Side-chain replacements in a minibinder against a Micrococcales zinc-finger protein

The target is a Micrococcales protein containing the C-terminal treble-clef zinc-finger domain of elongation factor G-binding proteins.

Its sequence is: MRALTEPEIRAAFVNASRREAAQAVLPDLDAMEWSALEVLGWRDPKRPLLAYVVLVGDVGDEDDEGAARAVLLRPAAESAGAPRRRKVCSWCQDITETEDVTMYVARRAGAAGRAGSTVGTLICTDFSCSRNVRRAPTPMEVGAASAQDRAWWTQQRVDELRLRSLAFLGHVLAGDEG

The starting binder, a 63-residue minibinder, is: QDKEYVERLRRSFQKNYEEHKERIKESFGNDEEDPDLQEALRILKRNSQRFLPYRLEKHRRAQ

Co-folded model of the target and the binder:
Amino acid sequence: MRALTEPEIRAAFVNASRREAAQAVLPDLDAMEWSALEVLGWRDPKRPLLAYVVLVGDVGDEDDEGAARAVLLRPAAESAGAPRRRKVCSWCQDITETEDVTMYVARRAGAAGRAGSTVGTLICTDFSCSRNVRRAPTPMEVGAASAQDRAWWTQQRVDELRLRSLAFLGHVLAGDEG
Amino acid sequence: QDKEYVERLRRSFQKNYEEHKERIKESFGNDEEDPDLQEALRILKRNSQRFLPYRLEKHRRAQ
């Protein structure tokens, strides 16, 4: 995605009050490798039950020049003491490296959100999706593949991540009828 | 000729799926009714077949 500024991110929240957007603790934006991000996501270091994702563009857009939108997330409560089974991230769908996946819940935008409507998504706990899709593919995934074949593979995964993350954003926004 | 090439590719992708299915079970568990295991196996099979149209086009260009 294109590089974003702090004011731009705070103005981009679709499901947060002005106070919530103003109180969000942002990561170090100057340390980001923006060209390698489809998803900018983090947990609030002061409010560990809050998380955020920032996405750029709309479903069907081919470039990084679209509008930024930020979504306030809350991790769903987990059952204490139960053994965890490995789950698949619904955005990157990495089946090799990613083992820690969390259900994050967003209040819908607009009137639906004010009435209590929410949307859940099961994704990488640490928001590592953009890194996961750029990982060198394993022989299990691609077999004997040239450098060109591996680059093609990576591009398919990057494109799919963008589509699935923006589809979730679409579900959050679908509650805004105003 | 193209039909024979396509059929060889399909067999290769199915073999890759079968060979790596057990590694997925080592990571996700052996409960065949676990929906997370079934999702991982579905993704493995799709990933094994993803290259078919790409490989076919690359083969045509090399002719």

The site on the target combines loop residues, including Arg85 to Val88, Gln93 and Ile95, with a largely helical surface bearing Met140, Val142, Asp149, Trp152, Trp153 and Glu160. The binder meets it with two helices and a connecting loop. All structures and binding changes described here are computed predictions, not experimental observations. Each design modifies the running best, initially the starting binder.

With Lys58→Glu in its second helix, the binder is predicted to track the running best closely. Lys58 hydrogen-bonds to target Ser146 and forms a salt bridge with Asp149, whereas glutamate loses both and sets like charges together. That this costs so little suggests that the pairing, near the binder's end, is dispensable.

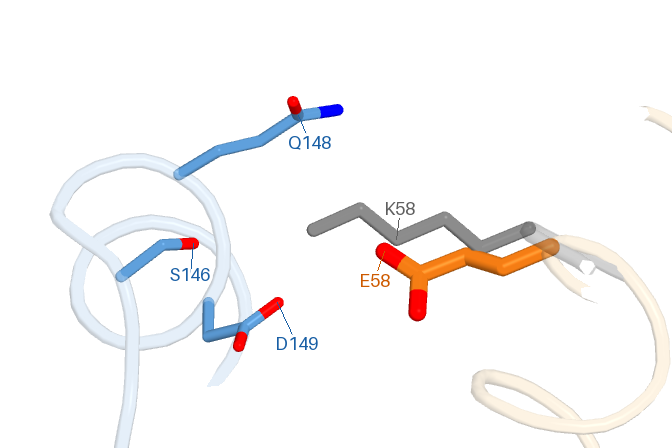
Lys58→Glu beside target Ser146, Gln148 and Asp149, with the old side chain gray, the new one orange and target residues blue. Throughout, dashed lines are the polar contacts of just the one model drawn; the discussion ignores those that don't recur across predictions.

Relative to the running best, Phe28→Glu greatly weakens the predicted association. In the first helix, Phe28 lies against target Arg86, Lys87 and Val88, and without it the binder cannot be placed reliably. Although glutamate complements the nearby positive charges, this loop appears to need a nonpolar surface against its side-chain carbons.

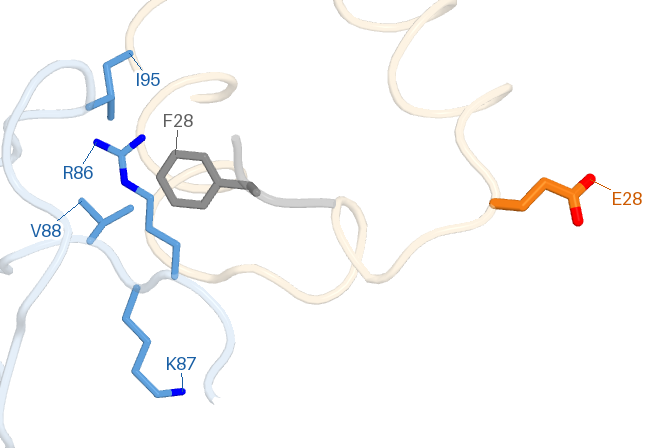
Phe28→Glu, laid onto the earlier pose, near target Arg86, Lys87 and Val88.

For the His20→Asn + Asp36→Trp design, we would expect binding on par with the running best. Asparagine preserves the first helix's contact with target Met140. In the second helix, tryptophan gives up the salt bridge to target Lys87 but rests against Lys87, Val88 and Leu122, perhaps an even exchange.

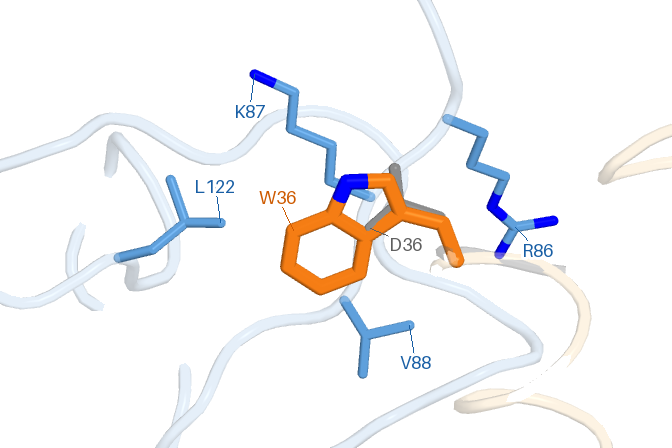
Asp36→Trp beside target Lys87, Val88 and Leu122.

The change Glu39→Tyr + Ile43→Val, both in the second helix, makes the modelled hold on the target much tighter, and this design becomes the running best. Tyrosine keeps the contact with target Val88 and adds a hydrogen bond to Gln93, while the smaller valine still meets Gln93 and Ile95. Binder His20 also gains contact with target Ile95 and a hydrogen bond to Thr96, suggesting a closer fit. This design alone cannot apportion the credit.

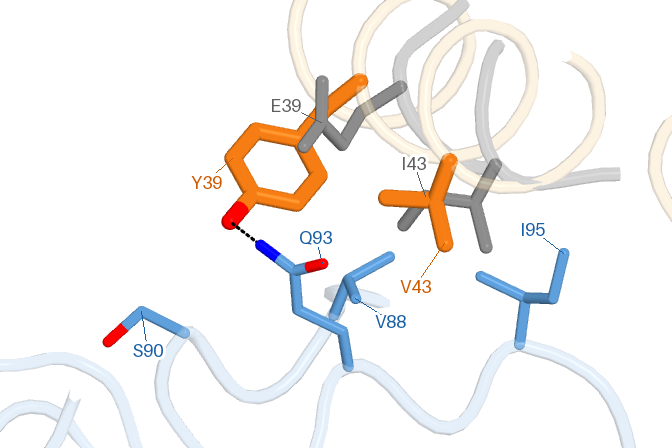
Glu39→Tyr + Ile43→Val beside target Val88, Gln93 and Ile95.

Following Arg50→His + Phe51→Trp, further along that helix, the complex shows essentially unchanged predicted binding. Histidine forfeits the salt bridge to target Glu160 and only grazes the surface. Tryptophan retains phenylalanine's contacts with target Val142, Asp149, Trp152 and Trp153 and also reaches Ala145, so a loss and a gain may cancel.

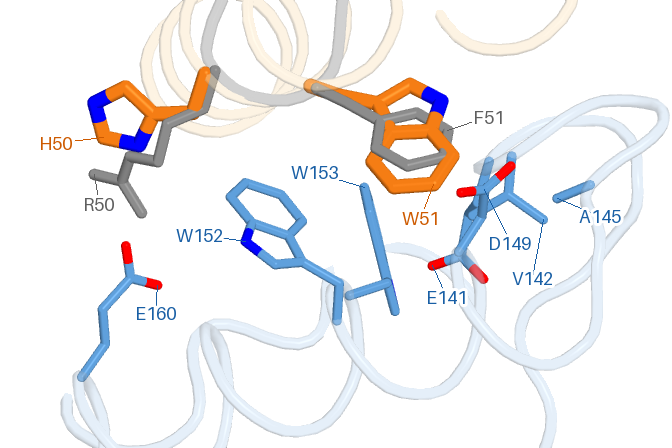
Arg50→His + Phe51→Trp near target Val142, Trp152, Trp153 and Glu160.

For Phe51→Tyr alone, the predicted outlook is a clear improvement, and the replacement is carried forward. The ring stays against target Val142, Trp152 and Trp153, while its new hydroxyl hydrogen-bonds to the Val142 backbone. Binder Arg55 gains backbone hydrogen bonds to target Val142 and Ala144. Tyrosine seems suited to a hydrophobic patch edged by available backbone groups.

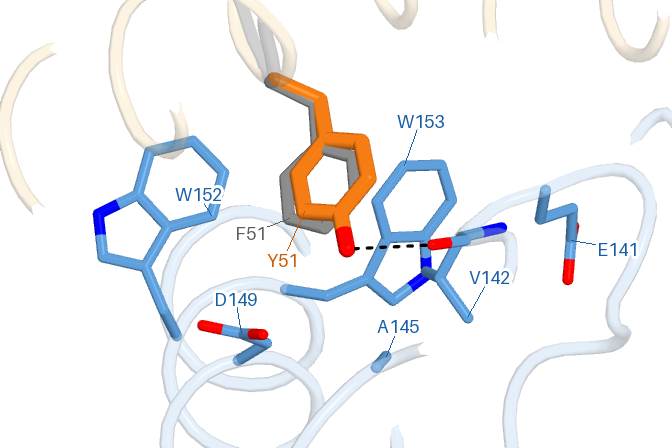
Phe51→Tyr among target Val142, Trp152 and Trp153.

As long as Phe28→Asp + Asp34→Phe is included, the binder is expected to fall far short of the running best. Aspartate makes no lasting contact where Phe28 covered the target loop, and phenylalanine in the binder's own loop merely brushes target Arg85, formerly a salt-bridge partner. The binder shifts, losing first-helix contacts with target Ile95, Thr96 and Met140. Either replacement may contribute, but the result echoes Phe28→Glu.

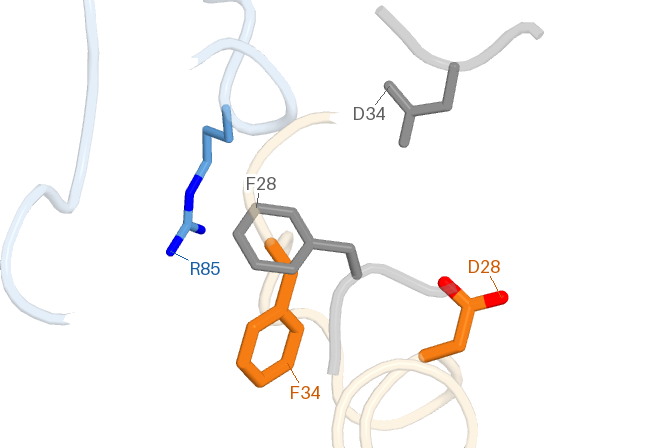
Phe28→Asp + Asp34→Phe near target Arg85, with the old binder laid onto the new pose.

Compared with the running best, Arg50→Leu + Tyr54→Met weakens the computed association. Leucine cannot pair with target Glu160, and methionine keeps the contact with Trp152 but loses tyrosine's hydrogen bond and packing with Asp149. Since the Glu160 bridge was lost earlier without net cost, Tyr54 may matter more, although neither replacement is isolated.

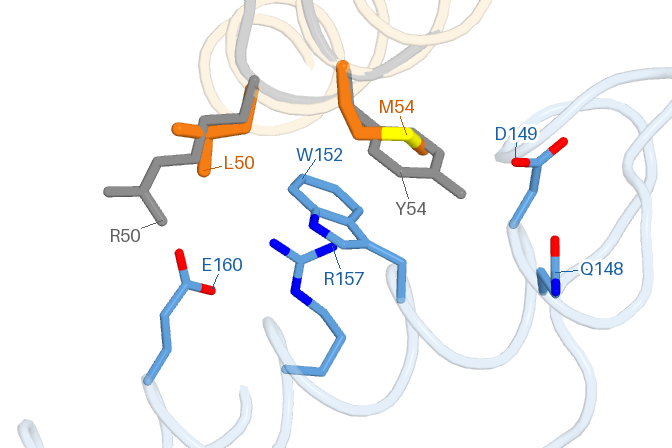
Arg50→Leu + Tyr54→Met near target Asp149, Trp152 and Glu160.

For Glu22→Ala + Ile24→Leu, in the first helix, expected binding matches the running best. Position 22 has no persistent target contact with either side chain, and leucine takes over isoleucine's place against target Ile95. Binder His20 and Phe28 shed some contacts while Asp31 gains a salt bridge to target Arg85, with no evident net effect.

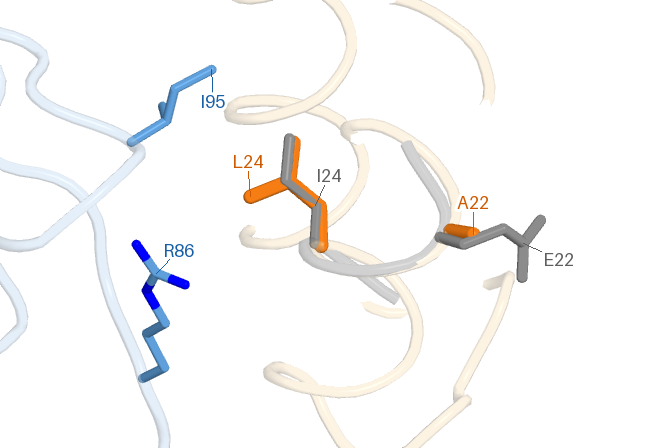
Glu22→Ala + Ile24→Leu, with target Arg86 and Ile95.

The change His20→Pro + Asp36→Tyr leaves the predicted hold much looser. Proline still touches target Met140 but loses Ile95 and the hydrogen bond to Thr96, while tyrosine trades the Lys87 salt bridge for packing against Arg85 and Lys87. Binder Arg55 also loses its hydrogen bonds to the target backbone. Because position 36 has already accepted tryptophan, the likelier cause is proline, which lacks the amide hydrogen that a helix needs.

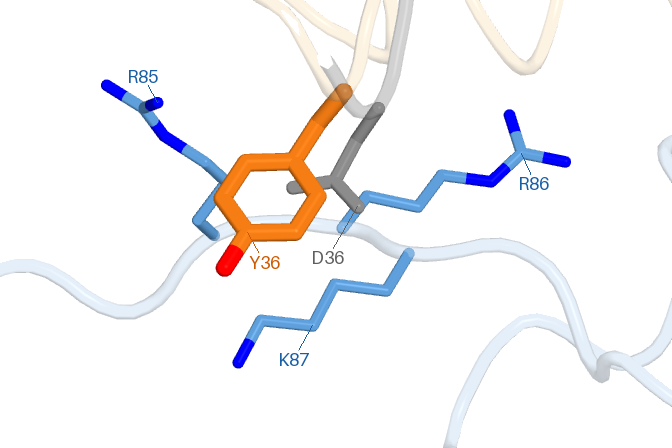
Asp36→Tyr beside target Arg85, Arg86 and Lys87.

After Ile24→Leu + Glu26→Lys, the modelled complex binds about as well as the running best. Leucine again meets target Ile95. Neither side chain at position 26 engages the target consistently, which probably explains why reversing its charge is tolerated.

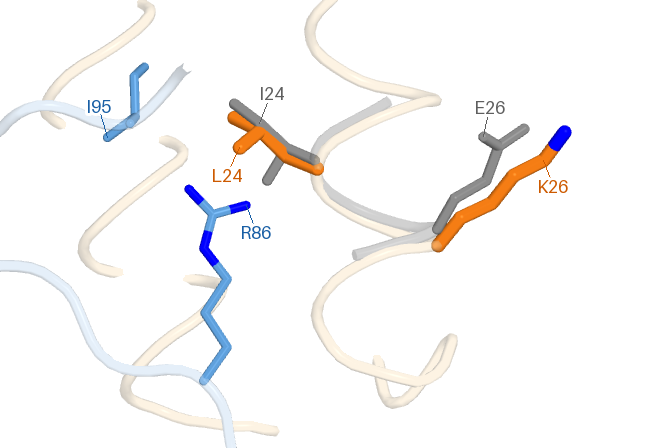
Ile24→Leu + Glu26→Lys, with target Arg86 and Ile95.

For Arg23→Phe + Ile24→Leu, the binding outlook is likely neutral. Phenylalanine keeps arginine's contact with target Met140 and adds Thr96, and leucine remains against Ile95. Binder Phe28 loses touch with target Lys87, as in the other Leu24 designs, and the added aromatic surface brings no net benefit.

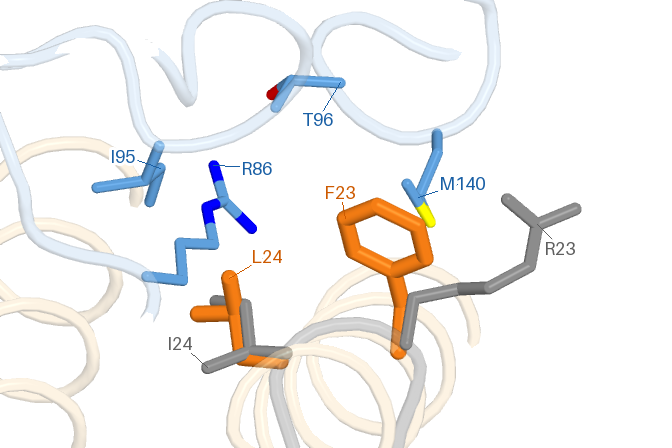
Arg23→Phe + Ile24→Leu near target Ile95, Thr96 and Met140.

With the reversion Tyr39→Glu, the binder is predicted to stay level with the running best. Glutamate still lies against target Val88, but the hydrogen bond to Gln93 disappears. Tyr39 is therefore dispensable in this background, which points to Val43 as the likelier source of the earlier joint gain. Valine touches the same target residues as isoleucine did, so the contacts do not explain its advantage.

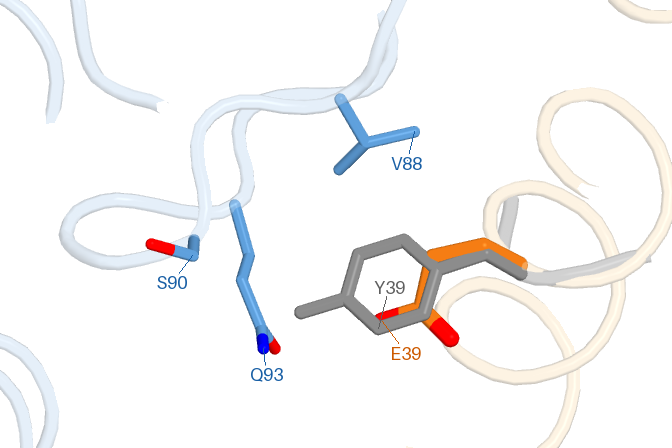
Tyr39→Glu beside target Val88, Ser90 and Gln93.

Relative to the running best, Ala40→Glu + Tyr51→Phe sharply weakens the predicted association, leaving no dependable binding arrangement. Phenylalanine removes the hydroxyl that bonds to the target's Val142 backbone, but earlier designs sit securely with Phe51. Suspicion thus falls on position 40 in the second helix, where alanine just skims target Val88 and Ile95 and a larger, charged side chain may not fit.

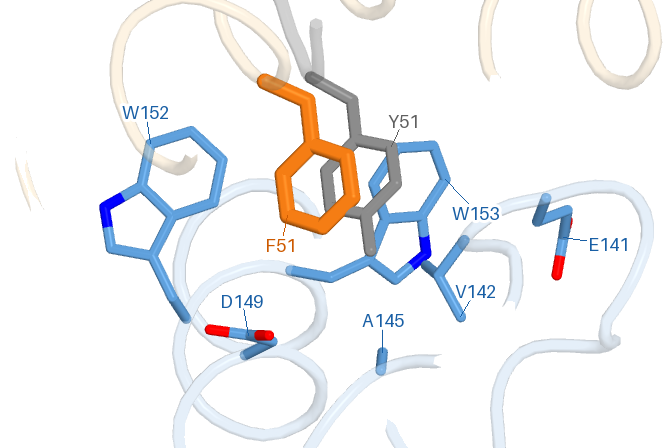
Tyr51→Phe among target Val142, Trp152 and Trp153.

For His20→Leu + Asp36→Gln, we would expect binding comparable to the running best. Leucine gives up target Ile95 and Thr96 but lies against Met140 and Glu141, and glutamine exchanges the Lys87 salt bridge for a hydrogen bond to the Val88 backbone. This tolerance supports the inference that Pro20 does its harm by disturbing the helix.

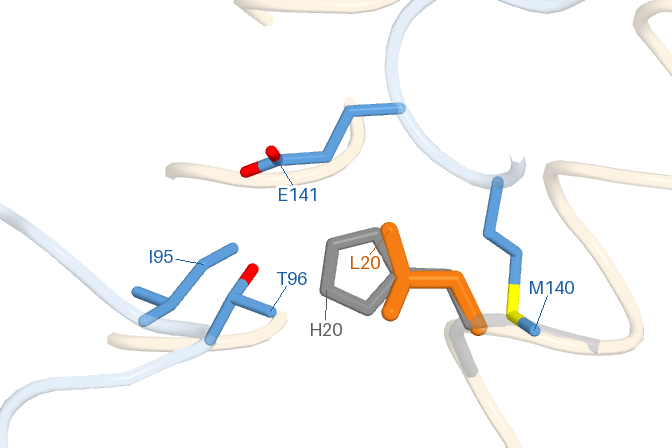
His20→Leu near target Ile95, Thr96, Met140 and Glu141.

The change Ser27→Gln + Tyr39→Trp makes the computed hold neither tighter nor looser. Position 27, in the first helix, still hydrogen-bonds to target Arg86, now through its own backbone. Tryptophan rests on target Val88 without bonding to Gln93, again suggesting that this bond is optional.

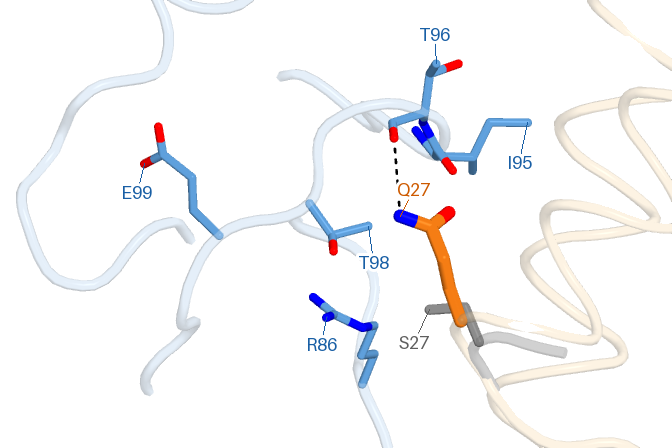
Ser27→Gln near target Arg86, Thr96 and Thr98.

Following Asp36→Asn, predicted binding is essentially unchanged. The neutral amide stays against target Lys87 without the salt bridge, while binder Asp31 pairs with target Arg85. Either the lost bridge contributes little or the new one compensates.

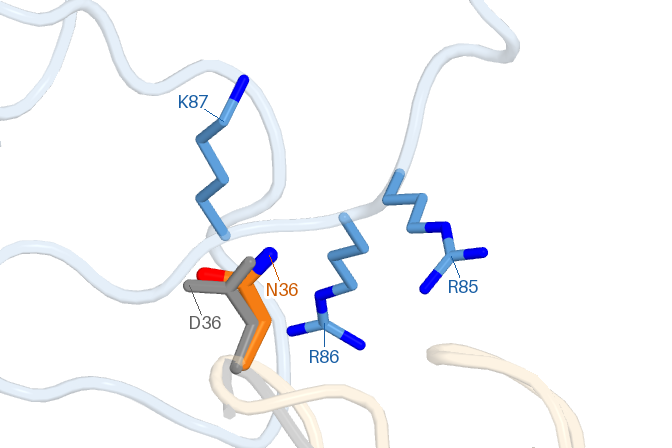
Asp36→Asn beside target Arg85, Arg86 and Lys87.

The best design overall carries Glu39→Tyr + Ile43→Val + Phe51→Tyr. It has a confidently modelled interface and is predicted to bind far better than the starting binder.

Its sequence is: QDKEYVERLRRSFQKNYEEHKERIKESFGNDEEDPDLQYALRVLKRNSQRYLPYRLEKHRRAQ

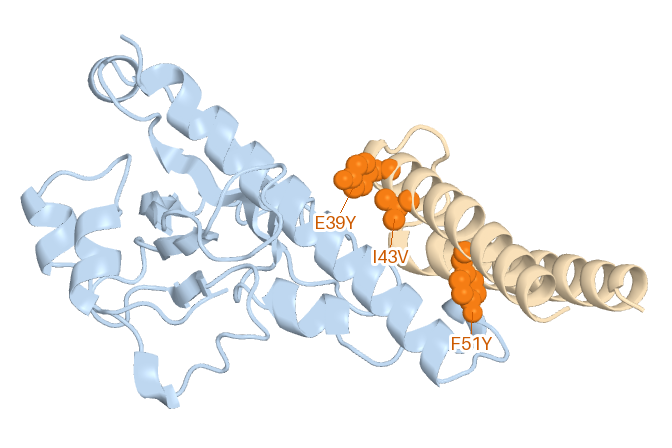
The final complex, with the target pale blue, the binder pale orange and the side chains of Tyr39, Val43 and Tyr51 as orange spheres.

Taken together, the predictions favor a binder with an aromatic ring at position 28 against the target's Arg86 to Val88 loop, and tyrosine at 51, able both to lie against Trp152 and Trp153 and to hydrogen-bond to the Val142 backbone. Less directly, they favor small nonpolar side chains facing target Ile95, namely valine at 43 and alanine at 40, and tyrosine at 54 against target Asp149 and Trp152.

Binder positions 22, 23, 26, 27, 36, 39 and 58 appear permissive, position 24 accepts isoleucine or leucine, and position 20 accepts asparagine or leucine as well as histidine. The modelled results argue against an acidic residue at 28 and, from paired replacements, against glutamate at 40, proline at 20 and removing Arg50 and Tyr54 together. They suggest that this target rewards well-fitted nonpolar surfaces and a hydrogen bond to its backbone more than peripheral salt bridges or added bulk.